A phenylalanine on an exposed helix, flanked by leucines and a tyrosine and bordered by charged side chains, marked the binding site on this target, a site-specific integrase from Paenibacillus. The binder was an 89-residue minibinder. All structures and changes in binding described here were computed, and none was measured.

Target sequence: MTKINELIEDFRLNQEILGREERYIDLCLFRLYRWEEFTVKVLGVAETEDVTPLHIKKYIQERQRVGKEVNRTINNNIATLKVFFQYLVNEELLMNRIIQCGGLEI

Starting binder: MNLTRKIRRLIEQLIEEIIEATKGSDLARFGEENPSFIIHVANRMSPNNPKYVAAKAKFKKMGYSDDEAQAMGLALVAMQKTAELEAAQ

This is the structural model for those sequences.
Amino acid sequence: MTKINELIEDFRLNQEILGREERYIDLCLFRLYRWEEFTVKVLGVAETEDVTPLHIKKYIQERQRVGKEVNRTINNNIATLKVFFQYLVNEELLMNRIIQCGGLEI
Amino acid sequence: MNLTRKIRRLIEQLIEEIIEATKGSDLARFGEENPSFIIHVANRMSPNNPKYVAAKAKFKKMGYSDDEAQAMGLALVAMQKTAELEAAQ
């Protein structure tokens, strides 16, 4: 079982090795750490294998209702989460394929 | 920077002090809403970052200890970056 925050750092390093621009990486991490904060402190889920599609839906609802984020921002949050979870699946860092790109309809 | 546990805790504890010092600006709100990202940015910040160096010096002149001024300087610069990213998303 691996903590969400540890895998976000692993993702950051991977994106740097791939040569992604610093601003792109910063935006991804900003979105991922905000999602991680909610998932850990509000939903009580600290490990990626315990994250379910419902947990993701609750986060999106939080950004819509409380964050009052417009659709473009919401879609960017979803896209970043999809990239992150696809990375975990591709690297076999996610032992249970709970979240897949097709599982979050955007 | 390789943040000690003490400095990490000071960053979290002193966000409210930074809010008061900045007169309750939107900057302070970003610190409250994004503590994990604030720590991430602080942890990766160069000790020679000119904004950090200037902020730490300013807090030391205000009478904060070296550790407090370090924590507050890191948090302030990280909150500024958070605000920039919020505006960009």

That phenylalanine, the target's Phe30, lay against Phe37 from the binder's helix 2, Thr82, Leu85 and Glu86 from its helix 4, and its terminal Gln89. The starting design served as the first lead.

## Trial 1: S36H, F37R, K81Y

In helix 2, the binder's Ser36 rested on the target's Tyr33 and hydrogen-bonded to Glu36 and Glu37, while binder Phe37 lay against target Leu29, Phe30 and Tyr33. In helix 4, Lys81 formed a salt bridge with target Asp26. With all three replaced, predicted binding was much weaker, and no reliable pose emerged. Putting a charge into the hydrophobic patch was a plausible cause, but the edits' effects could not be separated.

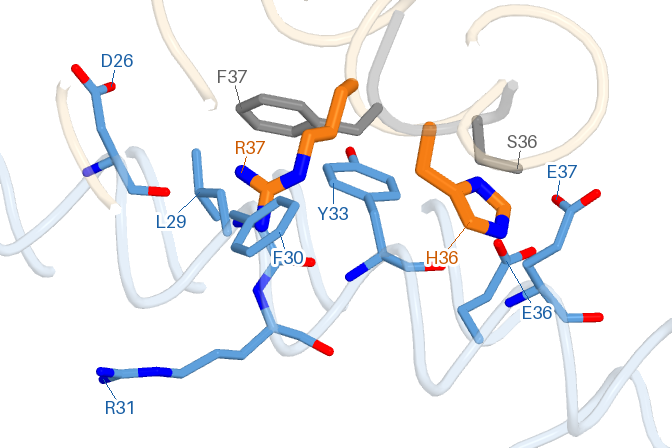
S36H and F37R, overlaid on the earlier pose, with old side chains in gray, new ones in orange and target residues, including Phe30, Tyr33 and Glu36, in blue. Here and below, any dashes link polar atoms that lie close in one sampled model; the description keeps to bonds found in a majority of the models.

## Trial 2: N34D

The binder's Asn34, in helix 2, hydrogen-bonded to the target's Arg34. Aspartate in its place was predicted to be strongly deleterious, and the binder could not be placed with confidence. An acid beside arginine might have been expected to form a salt bridge, so the result suggested that the neutral amide itself mattered.

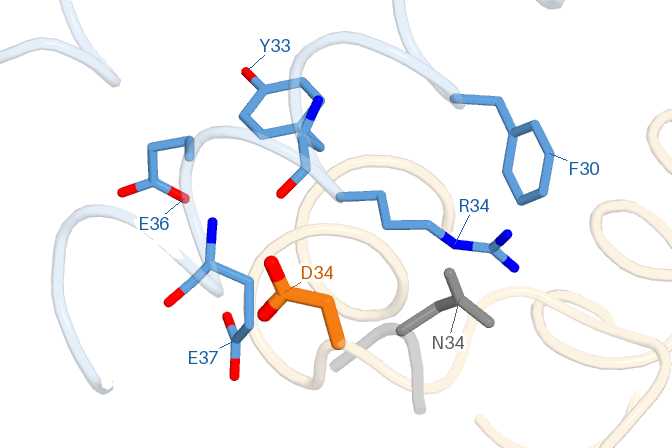
N34D, superimposed on the earlier pose, near target Tyr33, Arg34 and Glu37.

## Trial 3: R44E

Binder Arg44, further along helix 2, formed a salt bridge with the target's Glu16 but also pressed against the like-charged Arg12. Reversing its charge made the modelled interaction much weaker and left the pose uncertain. Glutamate may have exchanged repulsion from Arg12 for a more costly repulsion from Glu16.

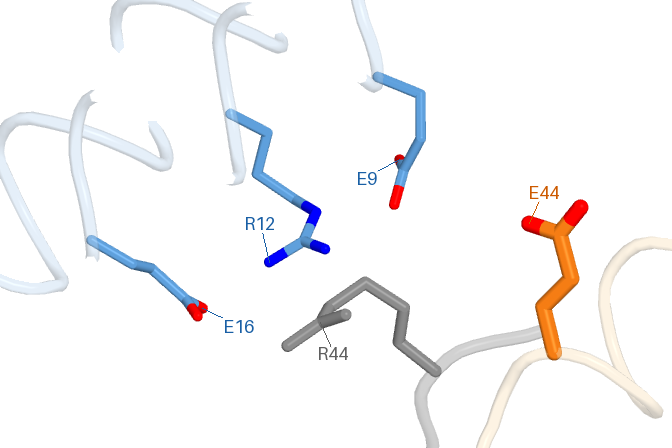
R44E, placed on the earlier pose, with target Glu9, Arg12 and Glu16.

## Trial 4: R44Q

The same binder arginine, beside the target's Arg12 and Glu16, became glutamine. Predicted binding was much stronger, and this variant became the current lead. Gln44 lost the salt bridge and only grazed Arg12. A neutral side chain probably suited this version of the binder because it repelled neither of the opposite charges facing it.

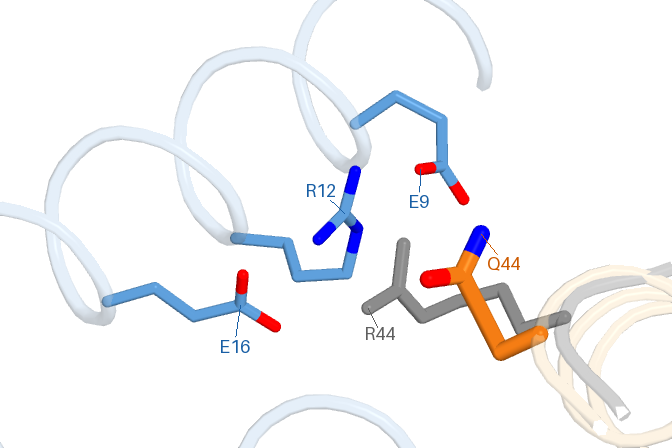
R44Q beside target Glu9, Arg12 and Glu16.

## Trial 5: E33S, P35K, T82V

In the current lead, Glu33 of helix 2 formed salt bridges with the target's Arg34 and Arg63. Binder Pro35 sat against target Glu37, and binder Thr82 against target Phe30. Together, the edits were predicted to be highly deleterious, with no dependable pose. Removing an acid and adding a lysine near the target's arginines may have spoiled the charge match, though no single edit could be blamed.

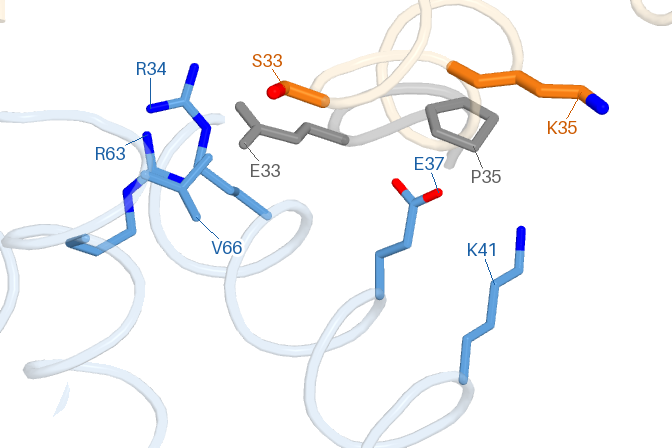
E33S and P35K, with target residues including Arg34, Glu37 and Arg63.

## Trial 6: D26E

The binder's Asp26, in helix 2, had no lasting contact with the target. Lengthening it to glutamate was predicted to be neutral, and the edit was not kept. Glu26 also stayed clear of the target, so the same charge presumably served equally well at either length.

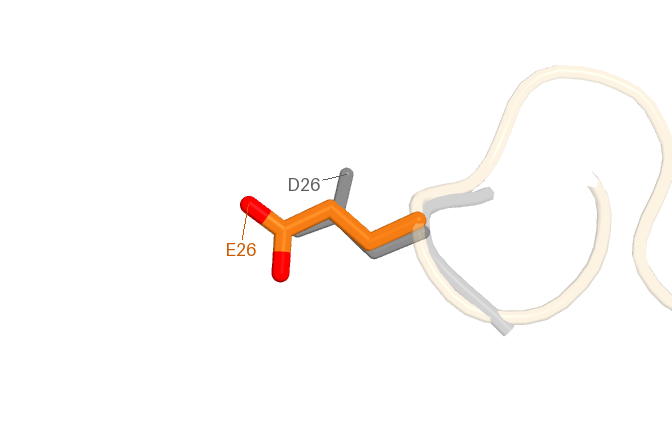
D26E, with no target residue near enough to be drawn.

## Trial 7: E33D, L85W, E86D

Binder Glu33 paired with the target's Arg34 and Arg63. In helix 4, Leu85 nestled against target Asp26, Leu27 and Phe30, and binder Glu86 touched Phe30 while forming a salt bridge with Arg34. The modelled interaction became far weaker, and no trustworthy pose was found. The shorter acids may have fallen short of their partners, or tryptophan may have crowded the space that leucine filled.

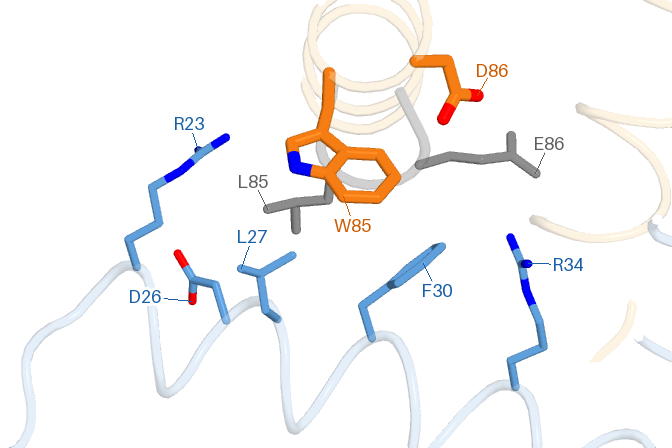
L85W and E86D, overlaid on the earlier pose, near target Leu27, Phe30 and Arg34.

## Trial 8: E33D

This trial shortened only the binder's Glu33, the partner of target Arg34 and Arg63. Predicted binding was much weaker. Asp33 scarcely reached either arginine, the binder shifted, and its Gln89 lost a hydrogen bond to the target's Glu69. Since the charge was unchanged, glutamate's extra methylene appeared to supply necessary reach. This edit could have accounted for the previous result, although that did not clear L85W or E86D.

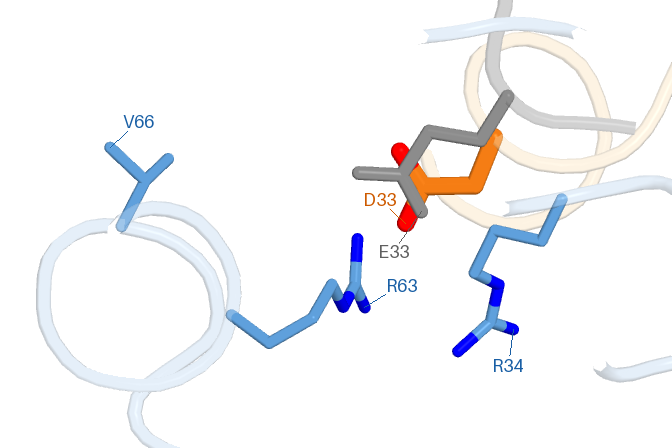
E33D facing target Arg34, Arg63 and Val66.

## Trial 9: N34S

Serine replaced the binder's Asn34, which hydrogen-bonded to the target's Arg34. The edit was predicted to be strongly deleterious and gave no reliable model of the complex. With both an acid of similar size and a smaller polar residue faring poorly, the position seemed to depend on asparagine's particular hydrogen-bonding geometry.

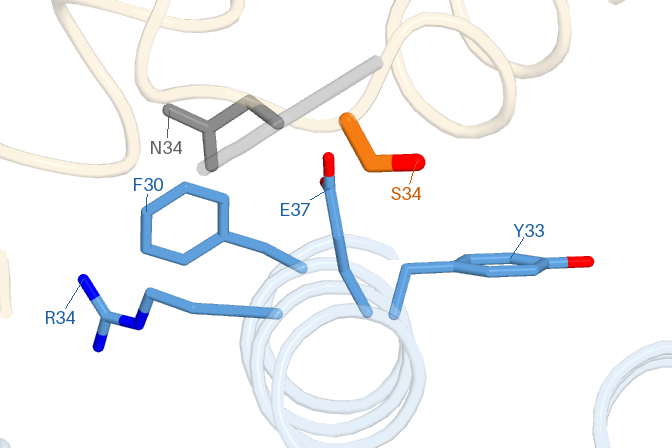
N34S among target Phe30, Tyr33, Arg34 and Glu37.

## Trial 10: T82L

The binder's Thr82, which leaned on the target's Phe30 from helix 4, became leucine. The modelled interaction got much weaker. Leu82 still lay against Phe30, so the contacts did not explain the loss. One possibility was that the larger side chain fitted poorly around a ring already surrounded by binder residues.

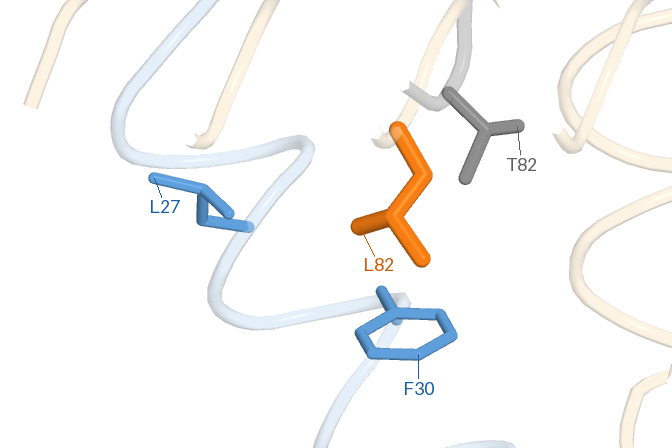
T82L near target Leu27 and Phe30, with the old binder superimposed on the new pose.

## Trial 11: R29L, S36A, H40R

All three edits fell in the binder's helix 2. Arg29 brushed the target's Val66, and binder Ser36 touched target Tyr33 and hydrogen-bonded to Glu36 and Glu37. Binder His40 lay on target Leu29 and Tyr33 and hydrogen-bonded to Glu9. Predicted binding was far weaker, and the pose was unresolved. Loss of the serine hydroxyl or the histidine ring seemed likelier to matter than the peripheral edit, but the trial isolated none of them.

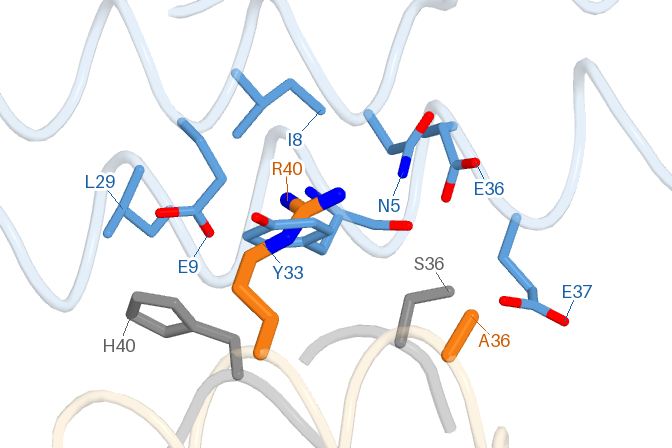
H40R and S36A, set on the earlier pose, with target Glu9, Leu29, Tyr33, Glu36 and Glu37.

## Trial 12: A88Q

Binder Ala88, at the end of helix 4, made only glancing contact with the target's Arg23. Glutamine left predicted binding about the same and was not carried forward. Gln88 did gain a hydrogen bond to Arg23, but at the rim of an interface such a bond may barely repay the cost of displacing water and ordering a flexible side chain.

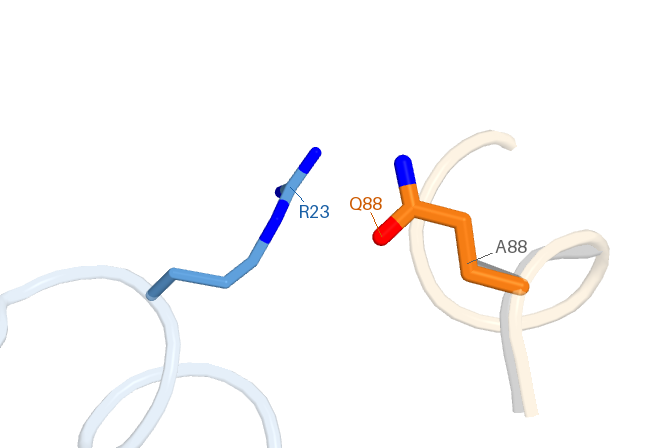
A88Q next to target Arg23.

## Trial 13: A75L

The binder's Ala75, in helix 4, made no persistent contact with the target. Leucine there was predicted to be beneficial, and it joined Gln44 in the current lead. Leu75 did not engage the target either, so no contact accounted for the gain. It may have improved packing within the binder and steadied the helices that faced the site.

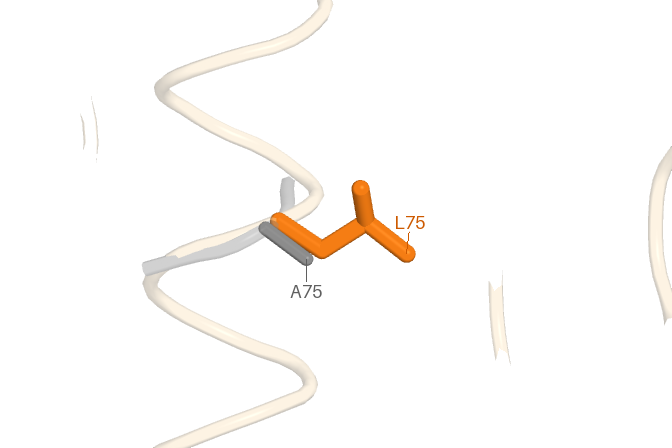
A75L, with no target residue close enough to appear.

## Trial 14: D26E

The binder's Asp26, still without a stable partner on the target, was changed to glutamate again, now alongside Leu75. The modelled interaction was essentially unchanged, and the current lead kept aspartate. Glu26 again found no lasting contact, consistent with a position outside the interface.

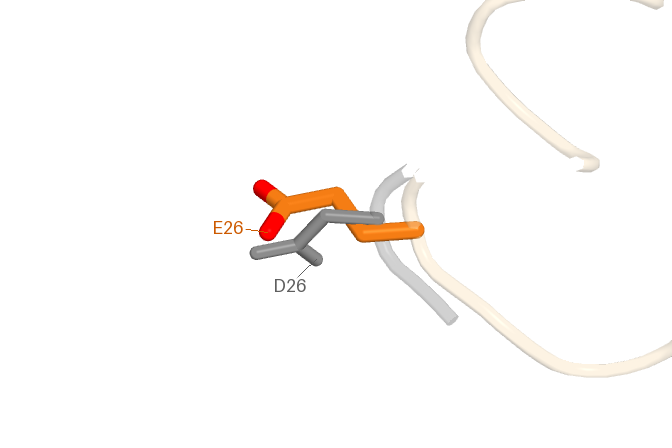
D26E, with no target residue within drawing distance.

## Trial 15: H40Y

Binder His40 combined packing against the target's Leu29 and Tyr33 with a hydrogen bond to Glu9. With tyrosine there, predicted binding was much weaker, and the binder had no well-defined position on the target. Tyrosine is also aromatic and able to hydrogen-bond, but it was probably too long to do both jobs in the same space.

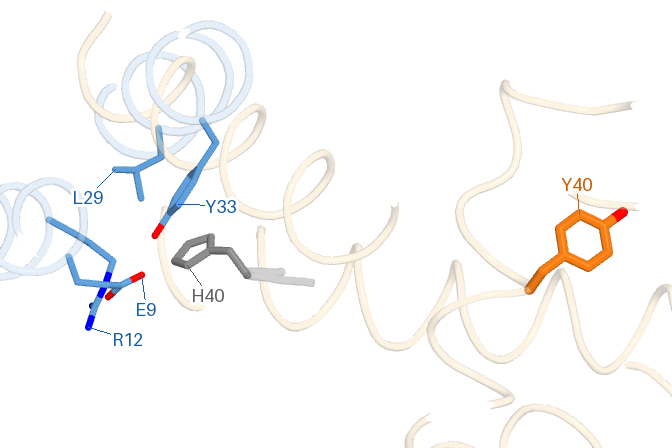
H40Y, overlaid on the earlier pose, with target Glu9, Arg12, Leu29 and Tyr33.

## Trial 16: G31A, E32K, Q44R

In the binder's helix 2, Gly31 had no regular target contact, Glu32 skimmed the target's Glu37, and Gln44 lightly touched the target's Arg12. The combination was predicted to be beneficial and became the current lead. Ala31 stayed off the target, and Lys32 only skimmed Glu37. Arg44 regained its salt bridge with Glu16, along with its close approach to Arg12.

Alanine may have stabilized the helix, and lysine may have suited the nearby target acid better than glutamate did. No edit could be credited alone. Given trial 4, the restored arginine may have been a cost that the other edits outweighed, or it may have fitted better in the altered binder.

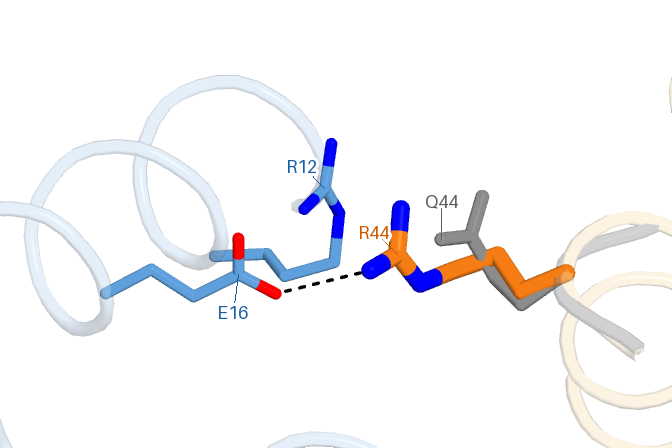
Q44R with target Arg12 and Glu16.

## The resulting design

The best design overall carried G31A, E32K and A75L, with position 44 back at its original arginine. Its predicted binding was much stronger than that of the starting design, and its interface was modelled with confidence.

Final binder: MNLTRKIRRLIEQLIEEIIEATKGSDLARFAKENPSFIIHVANRMSPNNPKYVAAKAKFKKMGYSDDEAQAMGLLLVAMQKTAELEAAQ

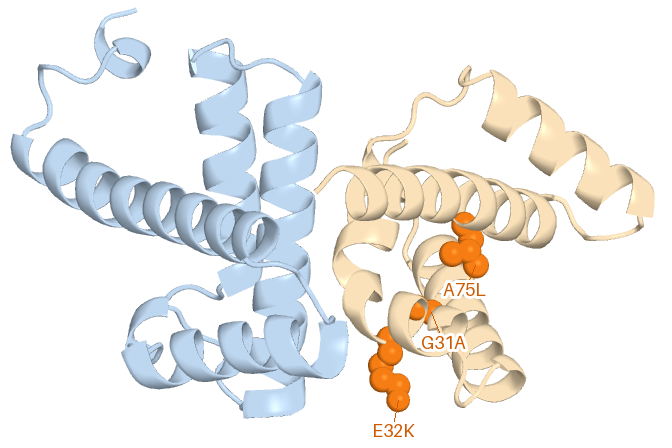
The whole final complex, with the target in pale blue, the binder in pale orange and side chains that differ from the start as orange spheres.

## What the predictions favored

The predictions favored a close fit over the target's Leu27, Leu29, Phe30 and Tyr33. The binder supplied it with an aromatic Phe37, an aliphatic Leu85, a small Thr82 and a compact His40 that also reached target Glu9. Around this patch, binder Glu33 provided an acid long enough to reach target Arg63, Ser36 a hydroxyl for target Glu36 and Glu37, and Lys81 a positive charge for target Asp26. Binder Gln89 added an amide for target Arg34 and Glu69. Of these binder positions, only 33, 40 and 82 were tested singly.

Asparagine was preferred at binder position 34, although its hydrogen bond was not among the final contacts. Position 44 accommodated glutamine or arginine, depending on the rest of the sequence. The edits that lasted lay at or beyond the edge of the interface, where they may have supported the binder's fold. Within the interface, the predictions argued against acids at binder positions 34 and 44, shorter side chains at 33 and 34, and added bulk at 40 and 82.